The target is a glutaredoxin domain-containing protein from Aquificaceae.

Target sequence: MKFLLVTQEVCPRCDRAKKLLREVQREVPFEWEEVDMYEMLDTFTYLGIATTPVLLLEDEDEDYTEEHILFMGELPRKWRLKEIIESYIEKYAEPEREAV

Starting nanobody, numbered sequentially along the chain: QVQLQESGGGLVQAGGSLRLSCAASGRTSSIFGMAWFRQTPGKEREFVAAINDITDEPLYADSVKGRLTISRGNAKNTVSLQMNVLKPDDTAVYYCAASTSIRLLSPKYWGQGTQVTVSS

Here is the predicted structure of the unmutated complex.
């Protein structure tokens, strides 16, 4: 499980989001990667995204849908962002004992 | 291992309102989100609305935006579908569904369905 922060170069909200993710990462063990918006232009066009930053859940097949979007624009305050990331960790840490 | 029970269906006149509810029981800790689908005879089930269990963000089909609202119920593991300004075209069996992955439009568990009939 890995998050993607999609950013662009001149973007104060992106700079705040990077700082916030680094702060949360010191307290919670999760992985994230910064991705330039130009590397995801087709995905942004398909999903109708017109802003940065965007926090996504990484899809290993690159089959992105609206469901992969956690936040667009300003990320929430640290306590809320931490809570949401912890919930994703917990959901993904539970083994799929019901492989059907 | 997850059981879903819908309630609140019935007959209503066009322009009226109806509220559907769904309660999940069993192994609910594995649920990422819950959704509503609907089906008319001879057609495939169509997505109506979903809600992400972690972020509380809703998703809606374009055909229902502004008229139908998905929300969390008061009880844990419960979702509701508020249906306003109902049209005869909204007549269908409404199914509650639950996903065990982020893909809320590809649910794993389904309820038995509840009939909604909208008369002219």
């Amino acid at each position: 499980m890995k998050f993607l922060l999609v950013t662009q170069e001149v973007c104060p909200r992106c700079d705040r989001a990077k700082k916030l993710l680094r702060e949360v990462q010191r307290e919670v063990p999760f992985e994230w990667e910064e991705v330039d918006m130009y590397e995801m232009l087709d995905t942004f066009t398909y999903l109708g995204i017109a802003t940065t930053p965007v926090l996504l859940l990484e899809d290993e097949d690159e089959d992105y849908t609206e469901e992969h979007i956690l936040f667009m624009g300003e990320l929430p305050r640290k306590w809320r962002l931490k809570e949401i990331i912890e919930s994703y960790i917990e959901k993904y840490a539970e083994p799929e004992r019901e492989a059907v | 291992q997850v059981q879903l029970q819908e309630s609140g269906g019935g007959l209503v006149q066009a322009g009226g309102s109806l509220r559907l509810s769904c309660a999940a029981s069993g192994r609910t800790s594995s649920i990422f989100g819950m959704a509503w689908f609907r089906q008319t005879p001879g057609k495939e089930r169509e997505f109506v609305a979903a809600i992400n269990d972690i972020t509380d963000e809703p998703l809606y089909a374009d055909s229902v935006k502004g008229r139908l609202t998905i929300s969390r119920g008061n009880a844990k593991n419960t979702v509701s579908l508020q249906m306003n300004v109902l049209k005869p075209d909204d007549t269908a069996v409404y199914y509650c569904a639950a996903s065990t992955s982020i893909r809320l439009l590809s649910p794993k568990y389904w309820g038995q369905g509840t009939q909604v009939t909208v008369s002219s």

Every structure and binding outcome here is a computed prediction, untested by experiment.

## Three charged side chains

Would S30D, I102K and K108E together compromise the binder's hold on the target? Yes, the prediction is a weaker hold, with no reliable pose. In the starting design, our first template, Ile102 packs against the target's Leu57 and Glu67, while Ser30 and Lys108 make no lasting contact. A charge beside that leucine may be costly, but the three mutations cannot be separated.

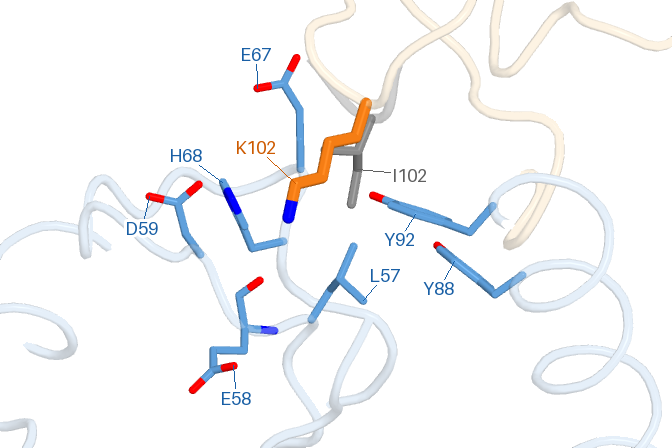
I102K overlaid on the template's pose near target Leu57 and Glu67, with old side chains gray, new ones orange and target residues blue. Here and below, any dashes link polar atoms that lie close in one sampled model; a bond that most other predictions lack is treated as absent in the text.

## Two tyrosines and an aspartate

Would R27Y, I31D and T55Y be expected to raise or lower binding? They are predicted to lower it, and no dependable pose emerges. The template's Arg27 sits near the like-charged target Arg97, Ile31 hydrogen-bonds through its backbone to target Lys91, and Thr55 grazes target Arg80, Ile84 and Tyr88. Any relief from repulsion may be outweighed by crowding at 55 or lost hydrophobicity at 31.

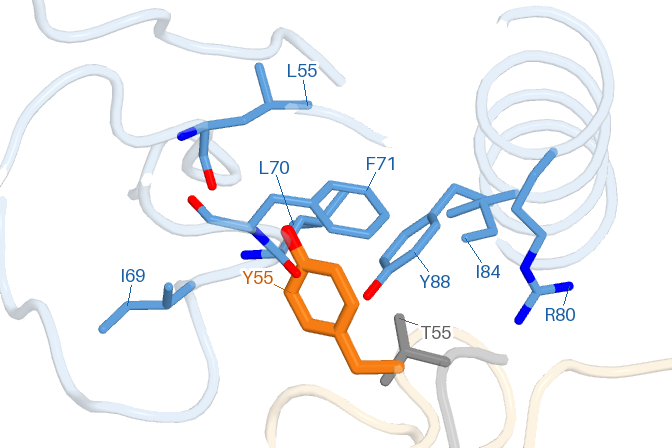
T55Y overlaid on the template's pose near target Arg80, Ile84 and Tyr88.

## Positions 32, 55 and 57

Should the F32W, T55S, E57N mutant bind worse than the template? No, it is predicted to bind better, and it becomes the template. Phe32 packs against target Lys91 and Tyr92; the broader Trp32 also reaches Tyr88. Ser55 gives up threonine's light contacts, Asn57 brushes target Ile69, and the binder's Asn52 loses its hydrogen bond to Tyr88. Extra aromatic packing plausibly helps, as might removing a negative charge near an acidic target.

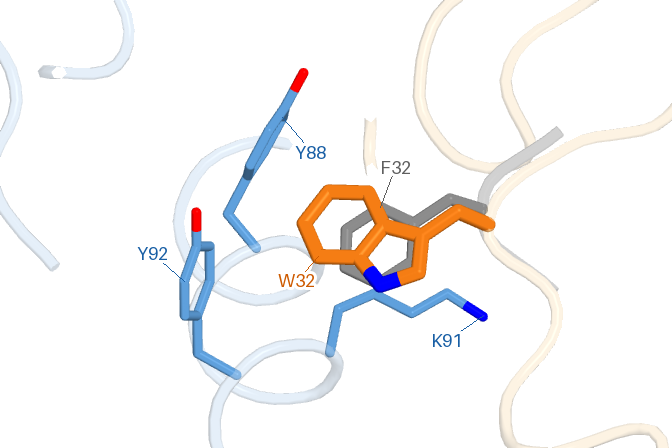
F32W beside target Tyr88, Lys91 and Tyr92.

## Positions 29, 59 and 102

What is the verdict on S29N, L59A and I102L? Strongly detrimental in the prediction, with no trustworthy pose. The template's Leu59 rests on target Glu66 and Glu67, and Ile102 on Glu67 and His68, while Ser29 only skims the target. Shortening one hydrophobic side chain and reshaping another could loosen the fit.

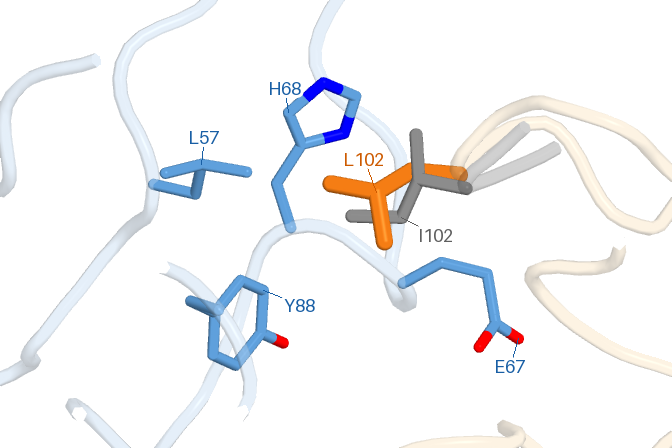
I102L near target Leu57, Glu67, His68 and Tyr88.

## Two glutamines and a glutamate

Would W32Q, D53E and I54Q compromise the hold? Yes, severely, by prediction, and the pose becomes uncertain. Trp32 and Ile54 together cover target Ile84, Ser87, Tyr88, Lys91 and Tyr92, while Asp53 forms a salt bridge with Lys91. Glutamate keeps the charge, so I suspect the glutamines, which offer this helix much less nonpolar surface.

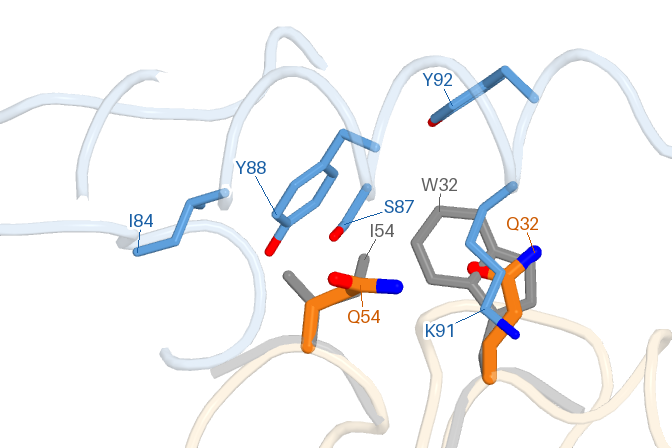
I54Q and W32Q overlaid on the template's pose near target Ile84, Tyr88, Lys91 and Tyr92.

## Alanine at 108

Would K108A be expected to raise or lower binding? Neither; it is predicted to stay about the same, and the template stands. Lys108 forms a salt bridge with target Glu96, which alanine gives up. Exposed ion pairs often contribute little because water competes for both charges, and that may apply here.

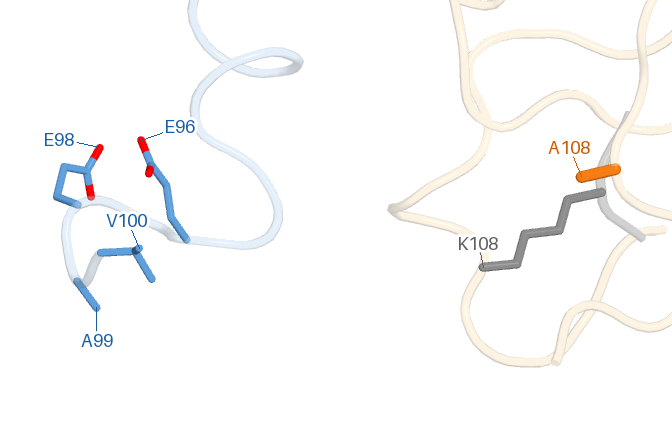
K108A near target Glu96 and Glu98.

## Glycine at 53

Should the D53G mutant bind worse? No, it is expected to bind better, and it becomes the template. Glycine abandons the salt bridge to target Lys91, and the binder's Ile102 loses its packing on His68, but Asn52 regains its hydrogen bond to target Tyr88. Perhaps glycine's backbone freedom lets CDR2 settle more comfortably.

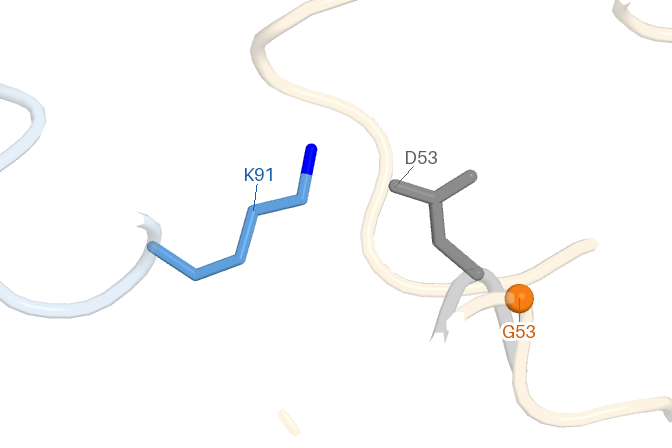
D53G beside target Lys91.

## Positions 32, 54 and 59

How do W32Y, I54E and L59Y fare? The prediction is far worse, without a credible pose. All three replace packing residues: Trp32 and Ile54 against the target helix bearing Tyr88, and Leu59 against target Glu66 and Glu67. Burying a glutamate at 54 seems especially costly, though either tyrosine could share the blame.

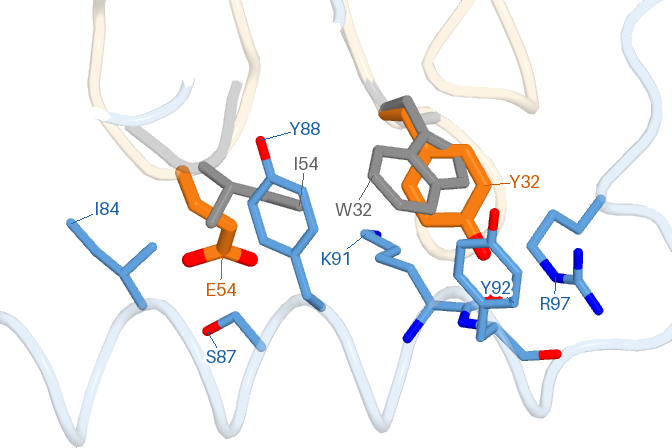
I54E and W32Y overlaid on the template's pose near target Ile84, Tyr88, Lys91 and Tyr92.

## Glycine at 30

Would S30G loosen the hold? Unlikely; the predicted hold barely changes, so we keep the template. Ser30 only brushes target Lys91, Glu94 and Glu96, and glycine still brushes the first two. This side chain apparently contributes little.

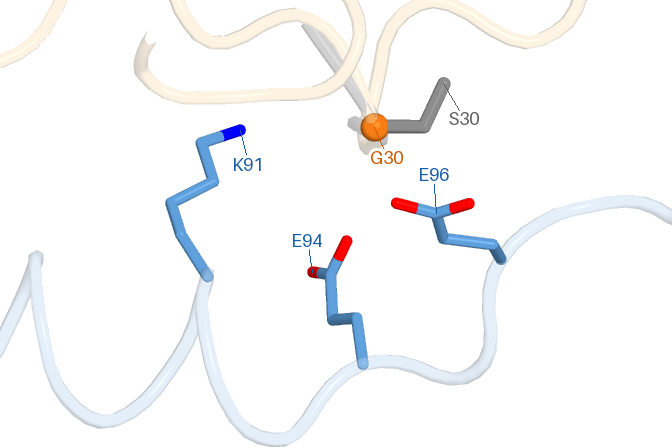
S30G near target Lys91, Glu94 and Glu96.

## Serine at 57

Does N57S raise or lower predicted binding? It lowers it. In the present template, Asn57 hydrogen-bonds to the backbone of target Ile69 and Leu70, whereas serine makes no lasting contact. Serine is polar too, but is probably too short to do the amide's job.

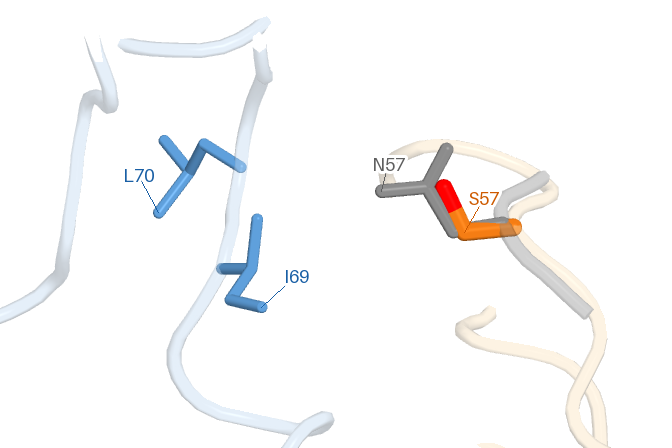
N57S beside target Ile69 and Leu70.

## Alanine at 29

Should the S29A mutant bind worse? No, about the same is expected, and the template keeps its serine. Both residues hydrogen-bond to target Lys91 through their backbone, so this bond does not need the hydroxyl.

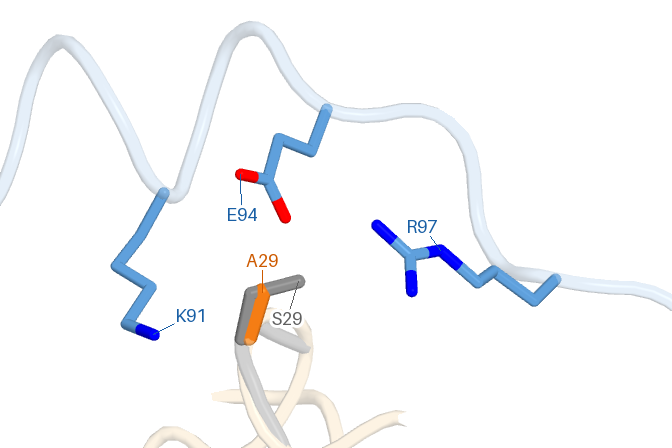
S29A near target Lys91, Glu94 and Arg97.

## Positions 29, 101 and 103

And the verdict on S29Q, S101T and R103S? Highly detrimental, as modelled, with no secure pose. Ser29 uses its backbone to bond to target Lys91, and Ser101 has no steady partner. Arg103, however, forms salt bridges with target Asp59 and Asp63 and hydrogen-bonds to the Asp63 backbone. Serine has neither the charge nor the reach, making it the leading suspect.

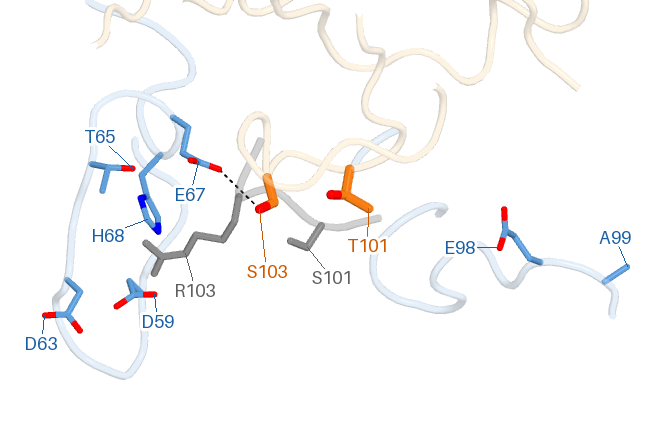
R103S and S101T near target Asp59, Asp63 and Glu67.

## Valine at 103

Would R103V compromise the hold? Yes, the predicted loss is large, and no convincing pose remains. This single mutation isolates the arginine. A short, nonpolar valine cannot pair with target Asp59 and Asp63, which suggests that these salt bridges anchor the interface.

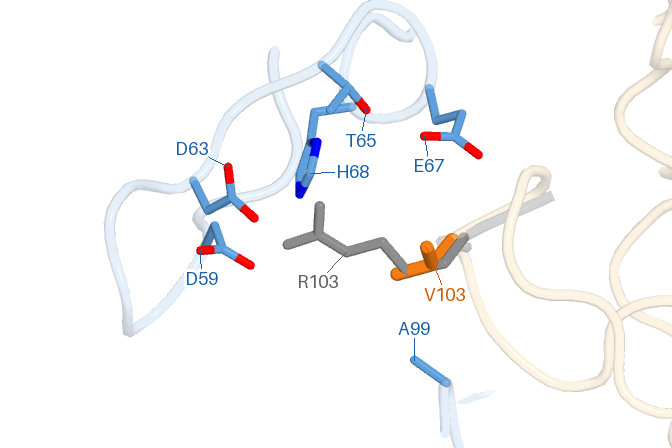
R103V overlaid on the template's pose near target Asp59 and Asp63.

## Positions 30, 56 and 103

Would S30N, D56Y and R103K raise or lower predicted binding? Lower it, most likely. Positions 30 and 56 still make only glancing contacts, and the binder's Ile54 stops packing on target Ile84. Lys103 keeps the positive charge yet loses both aspartates, merely grazing target Glu67. Arginine's broad guanidinium group, with its several hydrogen-bond donors, seems to matter beyond its charge.

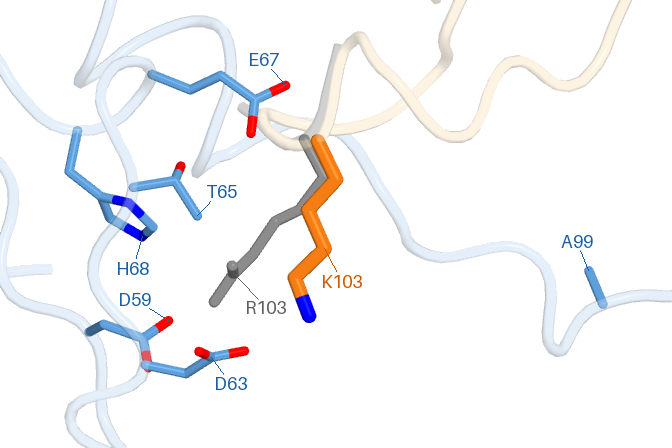
R103K near target Asp59, Asp63 and Glu67.

## Two threonines and a valine

Should the S55T, P58T, T100V mutant bind worse? No, it is predicted to bind far better, and it becomes the template. Restored Thr55 packs on target Ile84, and Val100 on target Glu96, firming up two light contacts; position 58 remains without a steady partner. Elsewhere, the binder's Ser29 gains a hydrogen bond to Glu94, Trp32 reaches Leu57, and Ile102 regains His68. A closer overall fit seems responsible, though no single mutation can claim it.

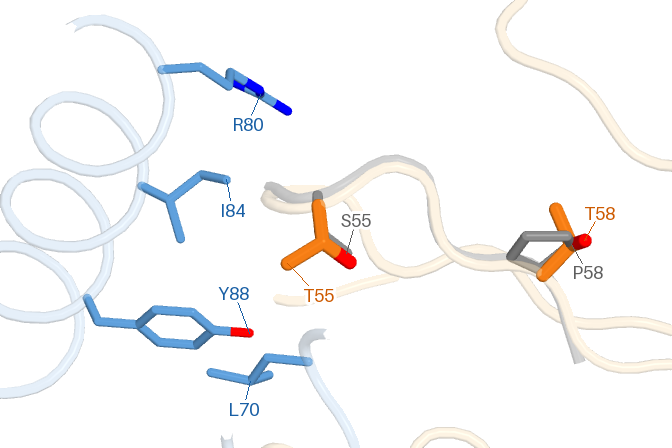
S55T and P58T near target Leu70, Arg80, Ile84 and Tyr88.

## Two isoleucines and an alanine

What should we make of R27I, T55I and Y109A? They are very detrimental in the prediction. Ile27 packs on target Arg97 but forfeits arginine's hydrogen bond to the target's Pro95 backbone. Ile55 adds target Leu70 to its Ile84 contact, while the binder's Asp56 loses a salt bridge with Arg80 and Leu105 its packing on Glu67. Tyr109 has no steady target contact but might support CDR3. The new packing apparently cannot repay the losses.

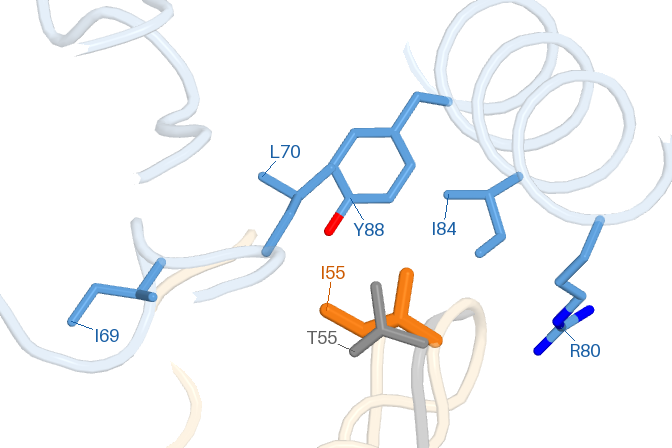
T55I near target Leu70, Arg80 and Ile84.

## Positions 27, 100 and 104

Would R27F, V100N and L104K compromise the hold? Yes, greatly, by prediction. Phe27 loses contact, Asn100 trades packing on target Glu96 for a hydrogen bond to the target's Arg97 backbone, and Lys104 gives up leucine's packing and backbone bond with target Glu67. The pose shifts: the binder's Phe47 and Thr55 gain packing, but Ser29 and Ile31 lose their bonds to target Lys91. Those bonds may help keep the binder aligned.

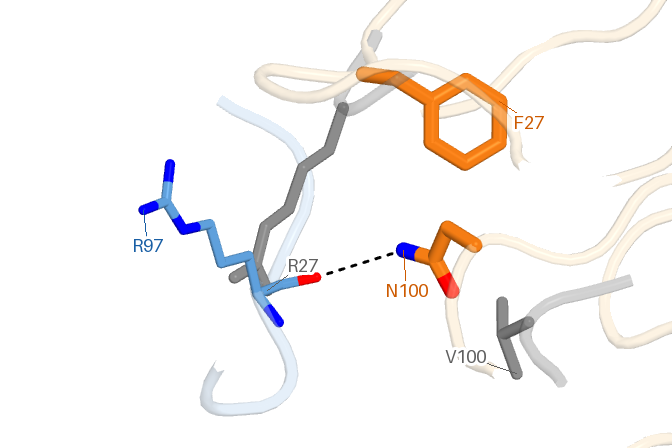
R27F and V100N near target Arg97, with the template overlaid on the new pose.

## Histidine at 104

Is L104H expected to raise or lower binding? Lower it sharply, the prediction says. Histidine keeps the backbone bond to target Glu67 but loses leucine's packing there. The binder's Ser29 also loses Glu94, Trp32 loses Leu57, and Thr55 trades Ile84 for Tyr88. Leucine's shape appears to help seat the whole interface.

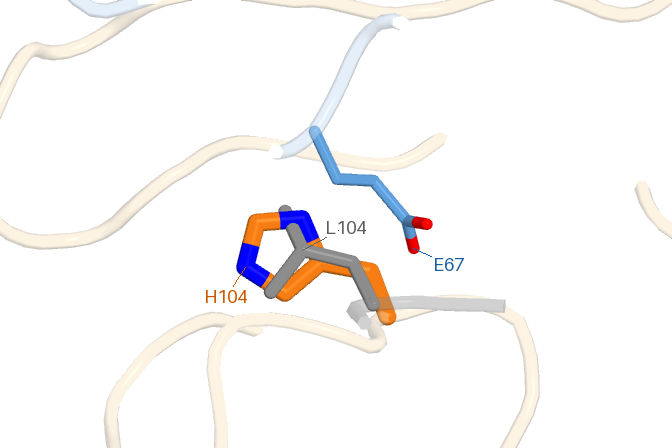
L104H beside target Glu67.

## What the target wants

The best design carries F32W, D53G, E57N, P58T and T100V, with position 55 back at threonine. It has a confidently modelled interface and is predicted to bind far better than the start.

Final sequence: QVQLQESGGGLVQAGGSLRLSCAASGRTSSIWGMAWFRQTPGKEREFVAAINGITDNTLYADSVKGRLTISRGNAKNTVSLQMNVLKPDDTAVYYCAASVSIRLLSPKYWGQGTQVTVSS

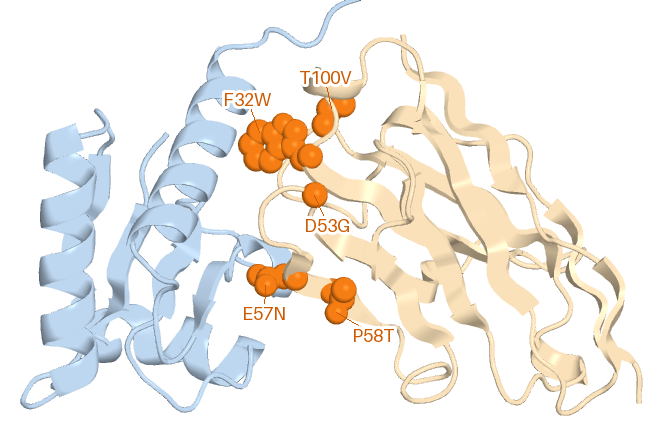
The final complex, with the target pale blue, the binder pale orange and side chains differing from the start as orange spheres.

The predictions favor arginine at binder position 103 for target Asp59 and Asp63, leucine at 104 against Glu67, and asparagine at 57 for the Ile69 and Leu70 backbone. Glycine is preferred to aspartate at 53. On evidence from combined mutations, they also favor Trp32, Ile54 and Thr55 against the target helix from Ile84 to Tyr92, with nonpolar residues at 59, 100 and 102. The binder's backbone bonds to target Lys91 and Glu67 appear worth preserving, while positions 29, 30 and 108 tolerate small side chains in the templates tried.

The predictions discourage polar or charged replacements for the main packing residues, and even the conservative exchange of Arg103 for lysine looks risky. Salt bridges deserve individual judgment: those from binder positions 53 and 108 seem dispensable, whereas those from 103 seem central.